# Mutating a minibinder against a bacterial molybdopterin synthase sulfur carrier subunit

The target was the sulfur carrier subunit of a bacterial molybdopterin synthase.

Target sequence: MVEAKVQFFGPVRGIVRKKEQIVVLDDGATLRGLLEELGRSNGPEFQCYIVVEGATLNPALLVALNGQSVDRIQNLDTPLPHGSVVDVMLAVPIKGG

Starting binder: PKLSREEKARKIREVLLELAALIRERGGPVVFDVEDYAQGFVSMPGLSESEKARVFAGILSYSSKDREYVERIARRYARRVKEILQ

In silico complex, binder last:
Amino acid sequence: MVEAKVQFFGPVRGIVRKKEQIVVLDDGATLRGLLEELGRSNGPEFQCYIVVEGATLNPALLVALNGQSVDRIQNLDTPLPHGSVVDVMLAVPIKGG
Amino acid sequence: PKLSREEKARKIREVLLELAALIRERGGPVVFDVEDYAQGFVSMPGLSESEKARVFAGILSYSSKDREYVERIARRYARRVKEILQ
């Protein structure tokens, strides 16, 4: 099993109503799998930011893996090390969506 | 001299407080949590300058519809935060 700690910063906290979330995934889980689980567990308002036209993220959602920015278009299939810290922040207000 | 994580957070809080003062001077409401954003920047040091600027643009857009102003100020503050985190 892979355990990751997800931390939320900025306005997204009002949507998910938490500062952090522990996620446990199967071995070989990827950042994509983590983000999909976050979408499933945090309700439809948050889920809209996770799945936009299939596998791409809303450009307002900033994601870092162990402090390093993750390109929302590339490398979502990178395997997650056990104990990874994933940071999530909404960047700009998005009108329409 | 290298800054500790705590020193970086303190300096970024100062930058965010300066931004809050700028927004107030222009008559806008300050609707963001300084400590929350400071901790976010410190936790995500690898965000690009443009990604940092998007955060600041989001903050400024609550009080200004002037797109060119928002982008200019957002880039300025993003550069300051980038320099602190280096």

All structures and binding effects here are model predictions, and experiments might show something different.

## 1. G40D/E51D

In silico, G40D/E51D greatly lowered affinity relative to the starting design, which remained the reference. The binder's Gly40 had only grazed target Phe9 and Met89. Asp40 formed a salt bridge with target Arg13 and a hydrogen bond to the Gly10 backbone, but the pose shifted and the binder's Asp36 lost its hold on Phe9 and Gly10. Asp51 retained the contacts of Glu51 with target Leu62 and Ser69. The new aspartate at 40 may have displaced an existing anchor.

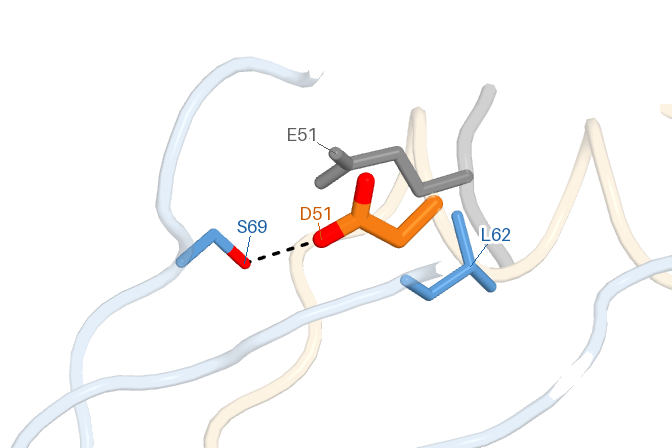
E51D near target Leu62 and Ser69, with the old side chain in gray, the new one in orange and target residues in blue. These views use one predicted model apiece and draw its polar contacts as dashes; only those that persist from model to model count as bonds in the text.

## 2. E51L/A57Q

The E51L/A57Q variant was predicted to associate far less readily than the reference. The binder's Glu51 had rested against target Leu62 and hydrogen-bonded to Ser69, whereas leucine, which has no polar tip, scarcely reached either. Binder position 57 made no lasting contact as alanine or glutamine. The binder's Ser43 also lost its bond to target Asp87, so the disturbance spread beyond the mutated sites.

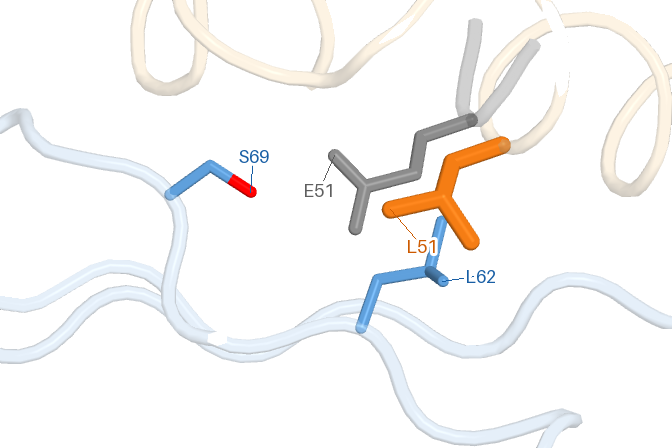
E51L beside target Leu62 and Ser69.

## 3. R54M/Y62R

For R54M/Y62R, the prediction was an improvement, and this variant became the reference. The binder's Arg54 had hydrogen-bonded to the backbone of target Pro59, but lay near the like charge of target Arg72. Met54 nestled against target Leu62, Ala91, Val92 and Pro93 and made a backbone-to-backbone hydrogen bond with Val92. In the binder, Arg62 gave up the faint contact of Tyr62 with target Pro93. Trading repulsion for hydrophobic contact at 54 was the likelier source of the gain, although neither mutation was tested alone.

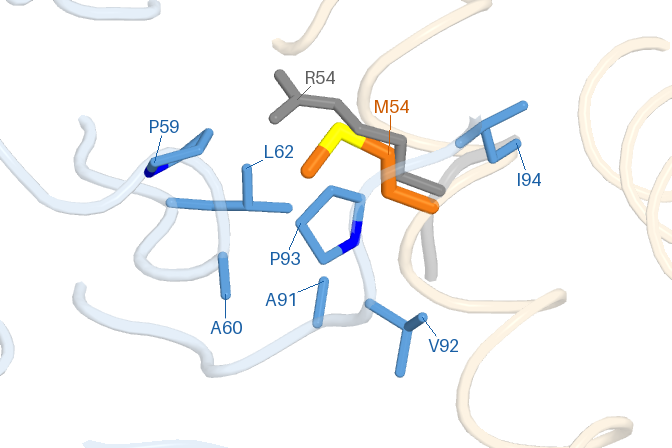
R54M among target Pro59, Leu62, Ala91, Val92 and Pro93.

## 4. S43K/M54L

With S43K/M54L, binding was expected to be much poorer. The binder's Ser43 had hydrogen-bonded to target Gln7 and Asp87. Lysine kept only the contact with target Phe9, forming no salt bridge with Asp87 despite their opposite charges. Binder Leu54 touched just target Ala91 and lost the backbone bond to Val92, perhaps because a branched side chain could not follow methionine's path. Either loss could have mattered.

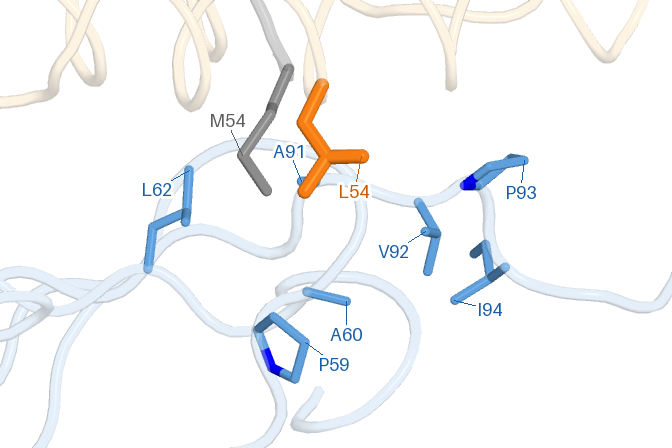
M54L with target Leu62, Ala91, Val92 and Pro93.

## 5. M44H/E51K

When M44H/E51K was introduced, the computed verdict was severe impairment. The model could not place this binder reliably, leaving only the old contacts to reason from. The binder's Met44 had spread across target Leu62, Val63, Ala64, Asp87 and Met89, a largely nonpolar surface that probably suited a polar ring less well. Lys51 reversed the charge of the binder residue that had bonded to target Ser69.

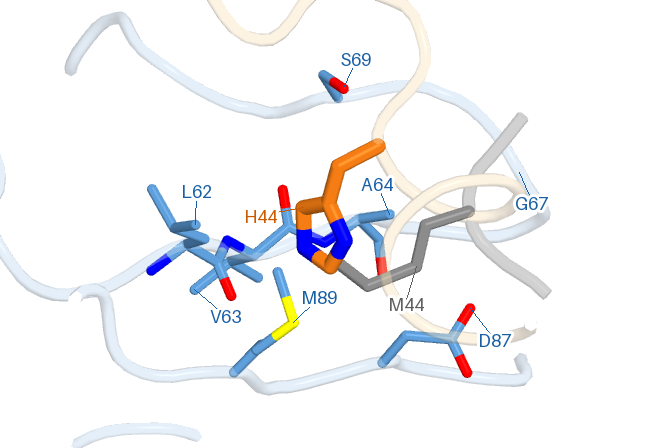
M44H near target Leu62, Val63, Ala64, Asp87 and Met89.

## 6. M54Y/E71R

In silico, M54Y/E71R left affinity about the same, and the reference was kept. The binder's Tyr54 lay against target Ala60, Ala91 and Val92, without methionine's contacts to Leu62 and Pro93 or its backbone bond. Binder Glu71 had only brushed target Lys95, and arginine found no steady partner. The ring may have covered enough nonpolar surface to compensate for what was lost.

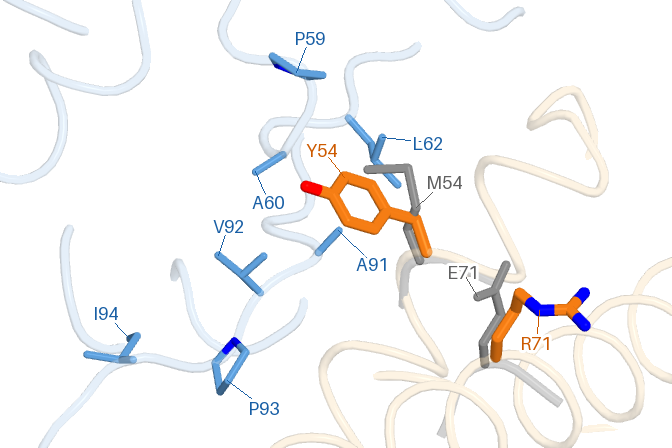
M54Y and E71R, with target Ala60, Leu62 and Ala91 through Ile94.

## 7. Q39H/E71M

The Q39H/E71M variant was predicted to associate less readily than the reference. The binder's Gln39 had leaned on target Phe9, which the more rigid histidine hardly reached. Met71 dropped the binder's marginal contact with target Lys95. Poorer coverage of the Phe9 ring was a plausible cause, though the two effects could not be separated.

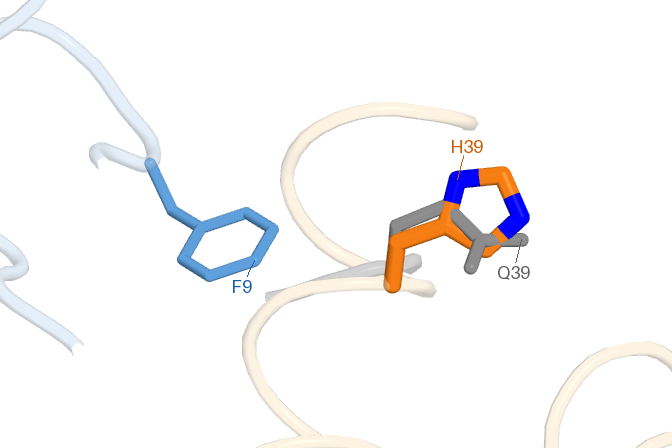
Q39H beside target Phe9.

## 8. S43N/L47G

For S43N/L47G, the prediction was a major setback, with no dependable arrangement of the complex. Asparagine can form hydrogen bonds, but it may have been too large to take over those of binder Ser43 with target Gln7 and Asp87. Gly47 removed a binder side chain that had rested on target Leu62, and probably loosened the loop as well.

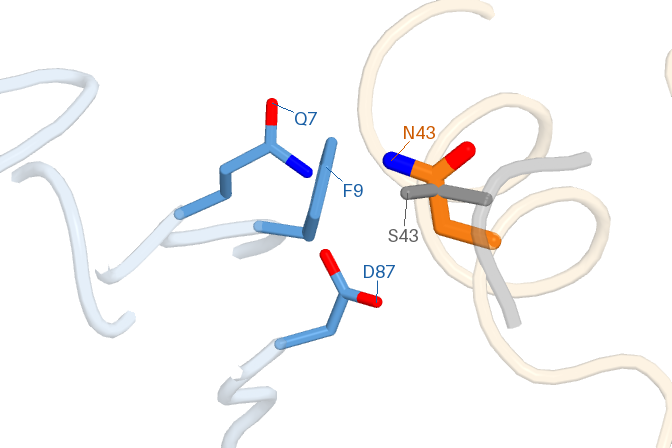
S43N near target Gln7, Phe9 and Asp87.

## 9. A57R/G58R

With A57R/G58R, binding was expected to be much poorer. The binder's Ala57 and Gly58 had lain just within reach of target Val92, with Ala57 also near Ile94. Arg57 made no stable contact, while Arg58 pressed against target Ala91 and Val92. The contacts alone did not explain the decline, but two bulky, charged residues may have been a poor match for this nonpolar stretch.

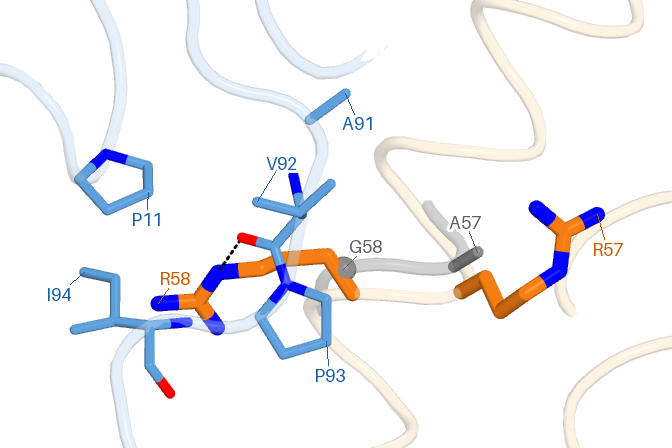
G58R and A57R, with target Pro11 and Ala91 through Ile94.

## 10. D36M/E51R

When D36M/E51R was introduced, the computed verdict was severe impairment. The binder's Met36 still touched target Phe9 and Gly10, but lacked aspartate's salt bridge to Arg13 and hydrogen bond to the Gly10 backbone. Binder Arg51 stayed against target Leu62 and exchanged the Ser69 bond for a salt bridge with target Asp71. That new pair evidently did not offset the losses, which included the bond from binder Ser43 to target Gln7.

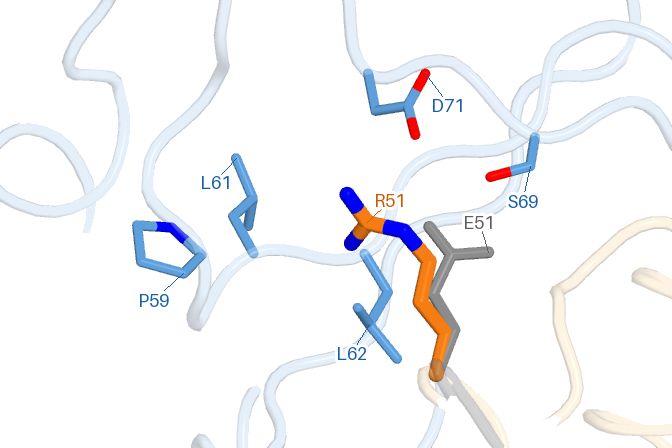
E51R with target Leu62, Ser69 and Asp71.

## 11. Y37K/E51D

In silico, Y37K/E51D sharply lowered affinity, and the binder's position became uncertain. The binder's Tyr37 had covered target Gly10, Pro11 and Met89, a surface presumably better served by a broad ring than by a charged chain. Asp51 had preserved its target contacts in variant 1, but that variant also fared badly, so shortening Glu51 could not be assumed harmless.

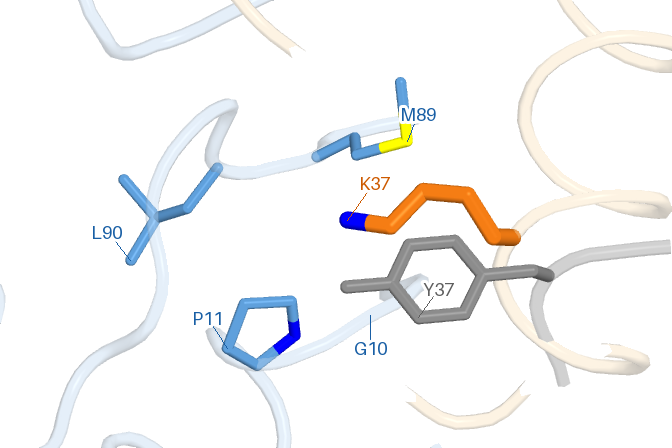
Y37K near target Gly10, Pro11 and Met89.

## 12. A53V/E71I

The A53V/E71I variant was predicted to associate far less readily than the reference, and it yielded no trustworthy pose. The binder's Ala53 and Glu71 had only skimmed target Ile94 and Lys95, respectively, which did little to explain the result. Valine and isoleucine both branch next to the backbone and favor helices less than the residues they replaced, so the binder's own structure may have suffered.

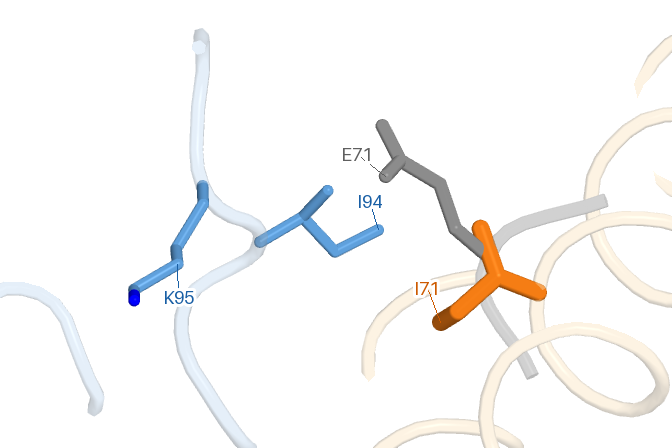
E71I near target Ile94 and Lys95, with the variant superimposed on the earlier design's pose.

## 13. L47Q/M54I

For L47Q/M54I, the prediction was a major setback, and the model settled on no convincing complex. The binder's Leu47 and Met54 had both touched target Leu62. Glutamine made one site polar, while isoleucine made the other shorter and stiffer. Together they may have undone the hydrophobic cover over that leucine.

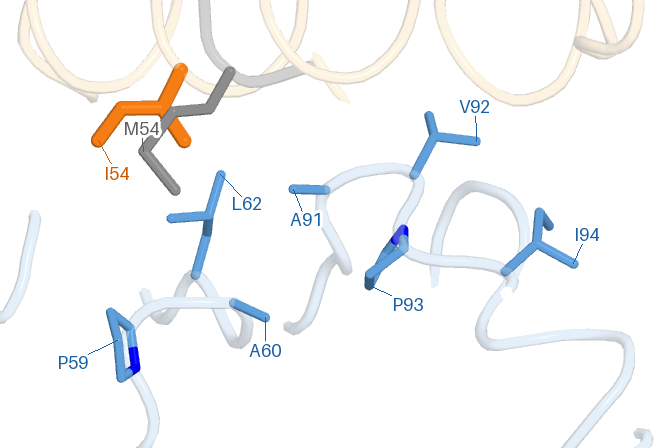
M54I among target Leu62, Ala91, Val92 and Pro93.

## 14. D36Y/V55M

With D36Y/V55M, binding was expected to be much poorer, and no reliable placement emerged. Like methionine before it, Tyr36 removed the binder charge that had paired with target Arg13. The binder's Val55 had sat against target Met89, where a longer side chain may have caused crowding.

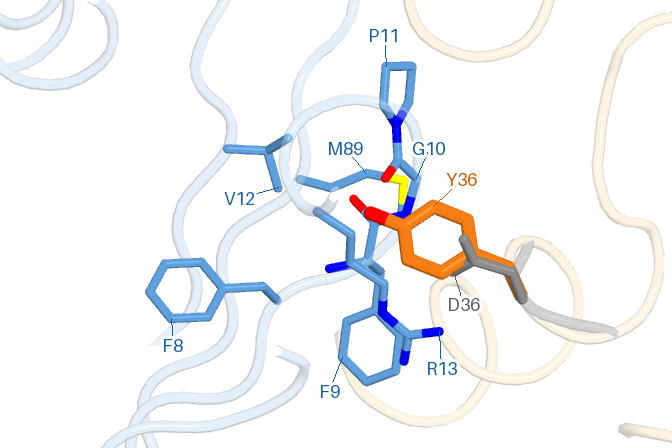
D36Y near target Phe9, Gly10 and Arg13, with the variant overlaid on the earlier design's pose.

## 15. G40A/S48T

When G40A/S48T was introduced, the computed verdict was improvement, and this variant became the reference, carrying R54M/Y62R forward. The binder's Ala40 made firm contact with target Phe9 and Met89, which glycine had only grazed. Thr48 brushed target Ser69, where binder Ser48 had had no lasting partner. Some contacts lapsed, including binder Gln39 with target Phe9 and binder Met44 with target Leu62. The methyl group at 40 probably filled a small gap and steadied the helix, though Thr48 may have contributed.

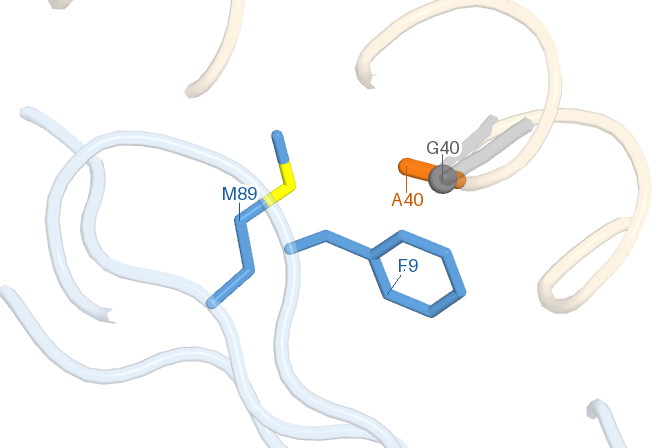
G40A against target Phe9 and Met89.

## 16. A40M/G46N

In silico, A40M/G46N greatly lowered affinity relative to the new reference. The binder's Met40 touched the same target residues as alanine, Phe9 and Met89. Asn46 still bonded to the backbone of target Gly67, but the backbone-to-backbone link of binder Gly46 was gone. Binder Met44 moved off target Met89 toward Leu62 and Val63, and binder Pro45 left Gly67. Extra bulk at 40, a reshaped loop or both could have caused this rearrangement.

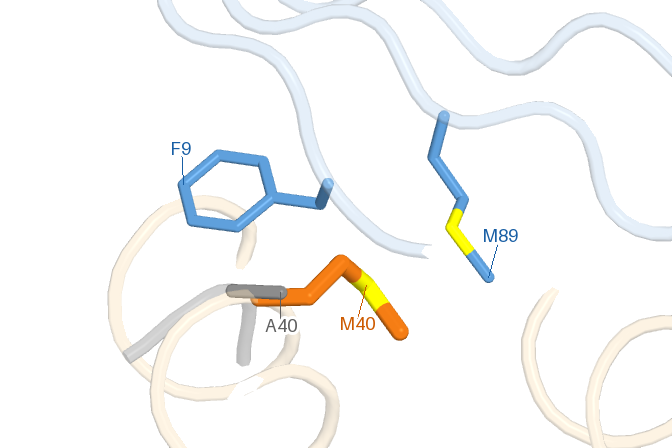
A40M against target Phe9 and Met89.

## 17. S43A/M54Y

The S43A/M54Y variant was predicted to associate far less readily than the reference. The binder's Ala43 stayed against target Phe9 but had no hydroxyl to offer Gln7 and Asp87. Binder Tyr54 reached only target Ala91. Because tyrosine had been tolerated in variant 6, suspicion fell on the missing hydroxyl, although the background differed and the ring made less contact here.

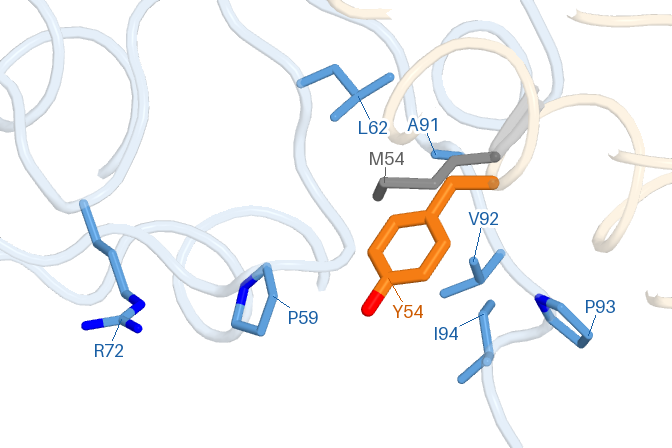
M54Y with target Leu62, Ala91, Val92 and Pro93.

## 18. A38V/E71R

For A38V/E71R, the prediction was a setback. Binder position 38 had no steady contact with the target before or after. In this reference, binder Glu71 rested against target Ile94, a contact that arginine lost and that had been absent when E71R was tolerated in variant 6. The binder's Ser43 also lost its bonds to target Gln7 and Asp87, possibly because Val38 disturbed their shared helix.

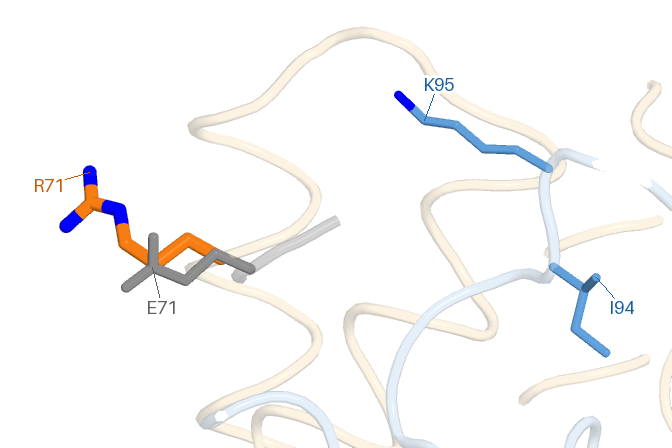
E71R near target Ile94 and Lys95.

## 19. G46E/S50A

With G46E/S50A, binding was expected to be poorer. The binder's Glu46 lay against target Gly67 and Gln68 but lacked glycine's backbone bond to Gly67. Ala50 removed the hydrogen bond from binder Ser50 to the backbone of target Gly97, and binder Ser43 again let go of target Gln7 and Asp87. As with Asn46, a side chain may have blocked a loop shape that glycine allowed.

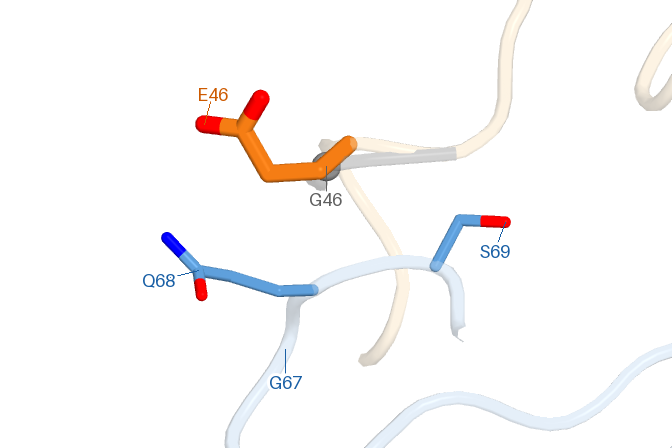
G46E beside target Gly67, Gln68 and Ser69.

## The final design

The best design was variant 15, which carried G40A/S48T/R54M/Y62R. It was predicted to bind far better than the starting design, and its interface was modelled with confidence.

Final sequence: PKLSREEKARKIREVLLELAALIRERGGPVVFDVEDYAQAFVSMPGLTESEKAMVFAGILSRSSKDREYVERIARRYARRVKEILQ

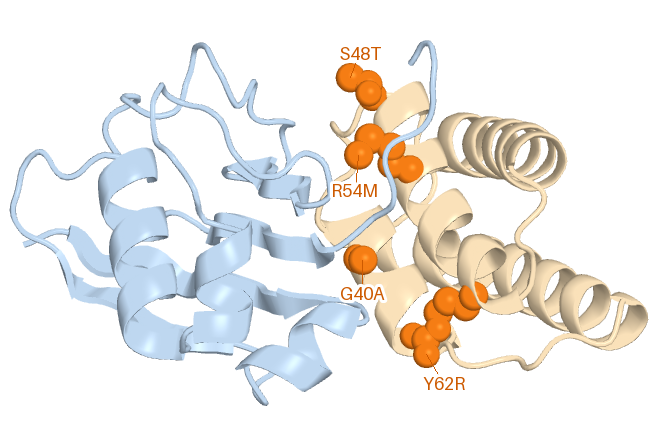
The whole final complex, with the target in pale blue, the binder in pale orange and side chains that differ from the start as orange spheres.

## What the predictions favor against this target

The predictions favor a close hydrophobic fit over target Phe9, Met89, Leu62 and Ala91 through Pro93. On the binder, that means an aromatic ring at 37, a small alanine at 40, methionine at 44 and a compact valine at 55. At 54 they favor flexible, uncharged methionine, with tyrosine tolerated in one setting.

Polar anchors surround this core: binder Asp36 with target Arg13 and Gly10, binder Ser43 with target Gln7 and Asp87, and binder Glu51 with target Ser69. Binder Gly46 and Met54 add backbone bonds to target Gly67 and Val92, while binder Ser50 and Glu71 hold the target's tail at Gly97 and Ile94.

The predictions argue against replacing those anchors, enlarging binder position 40 beyond alanine, adding a side chain at 46, or placing positive charge at 54, 57 or 58. Branched replacements at 54 and extra valines or isoleucines in the binder's helices also fared poorly, and a new salt bridge was no guarantee of a gain. Because every variant carried two mutations, these preferences remain inferences from paired changes.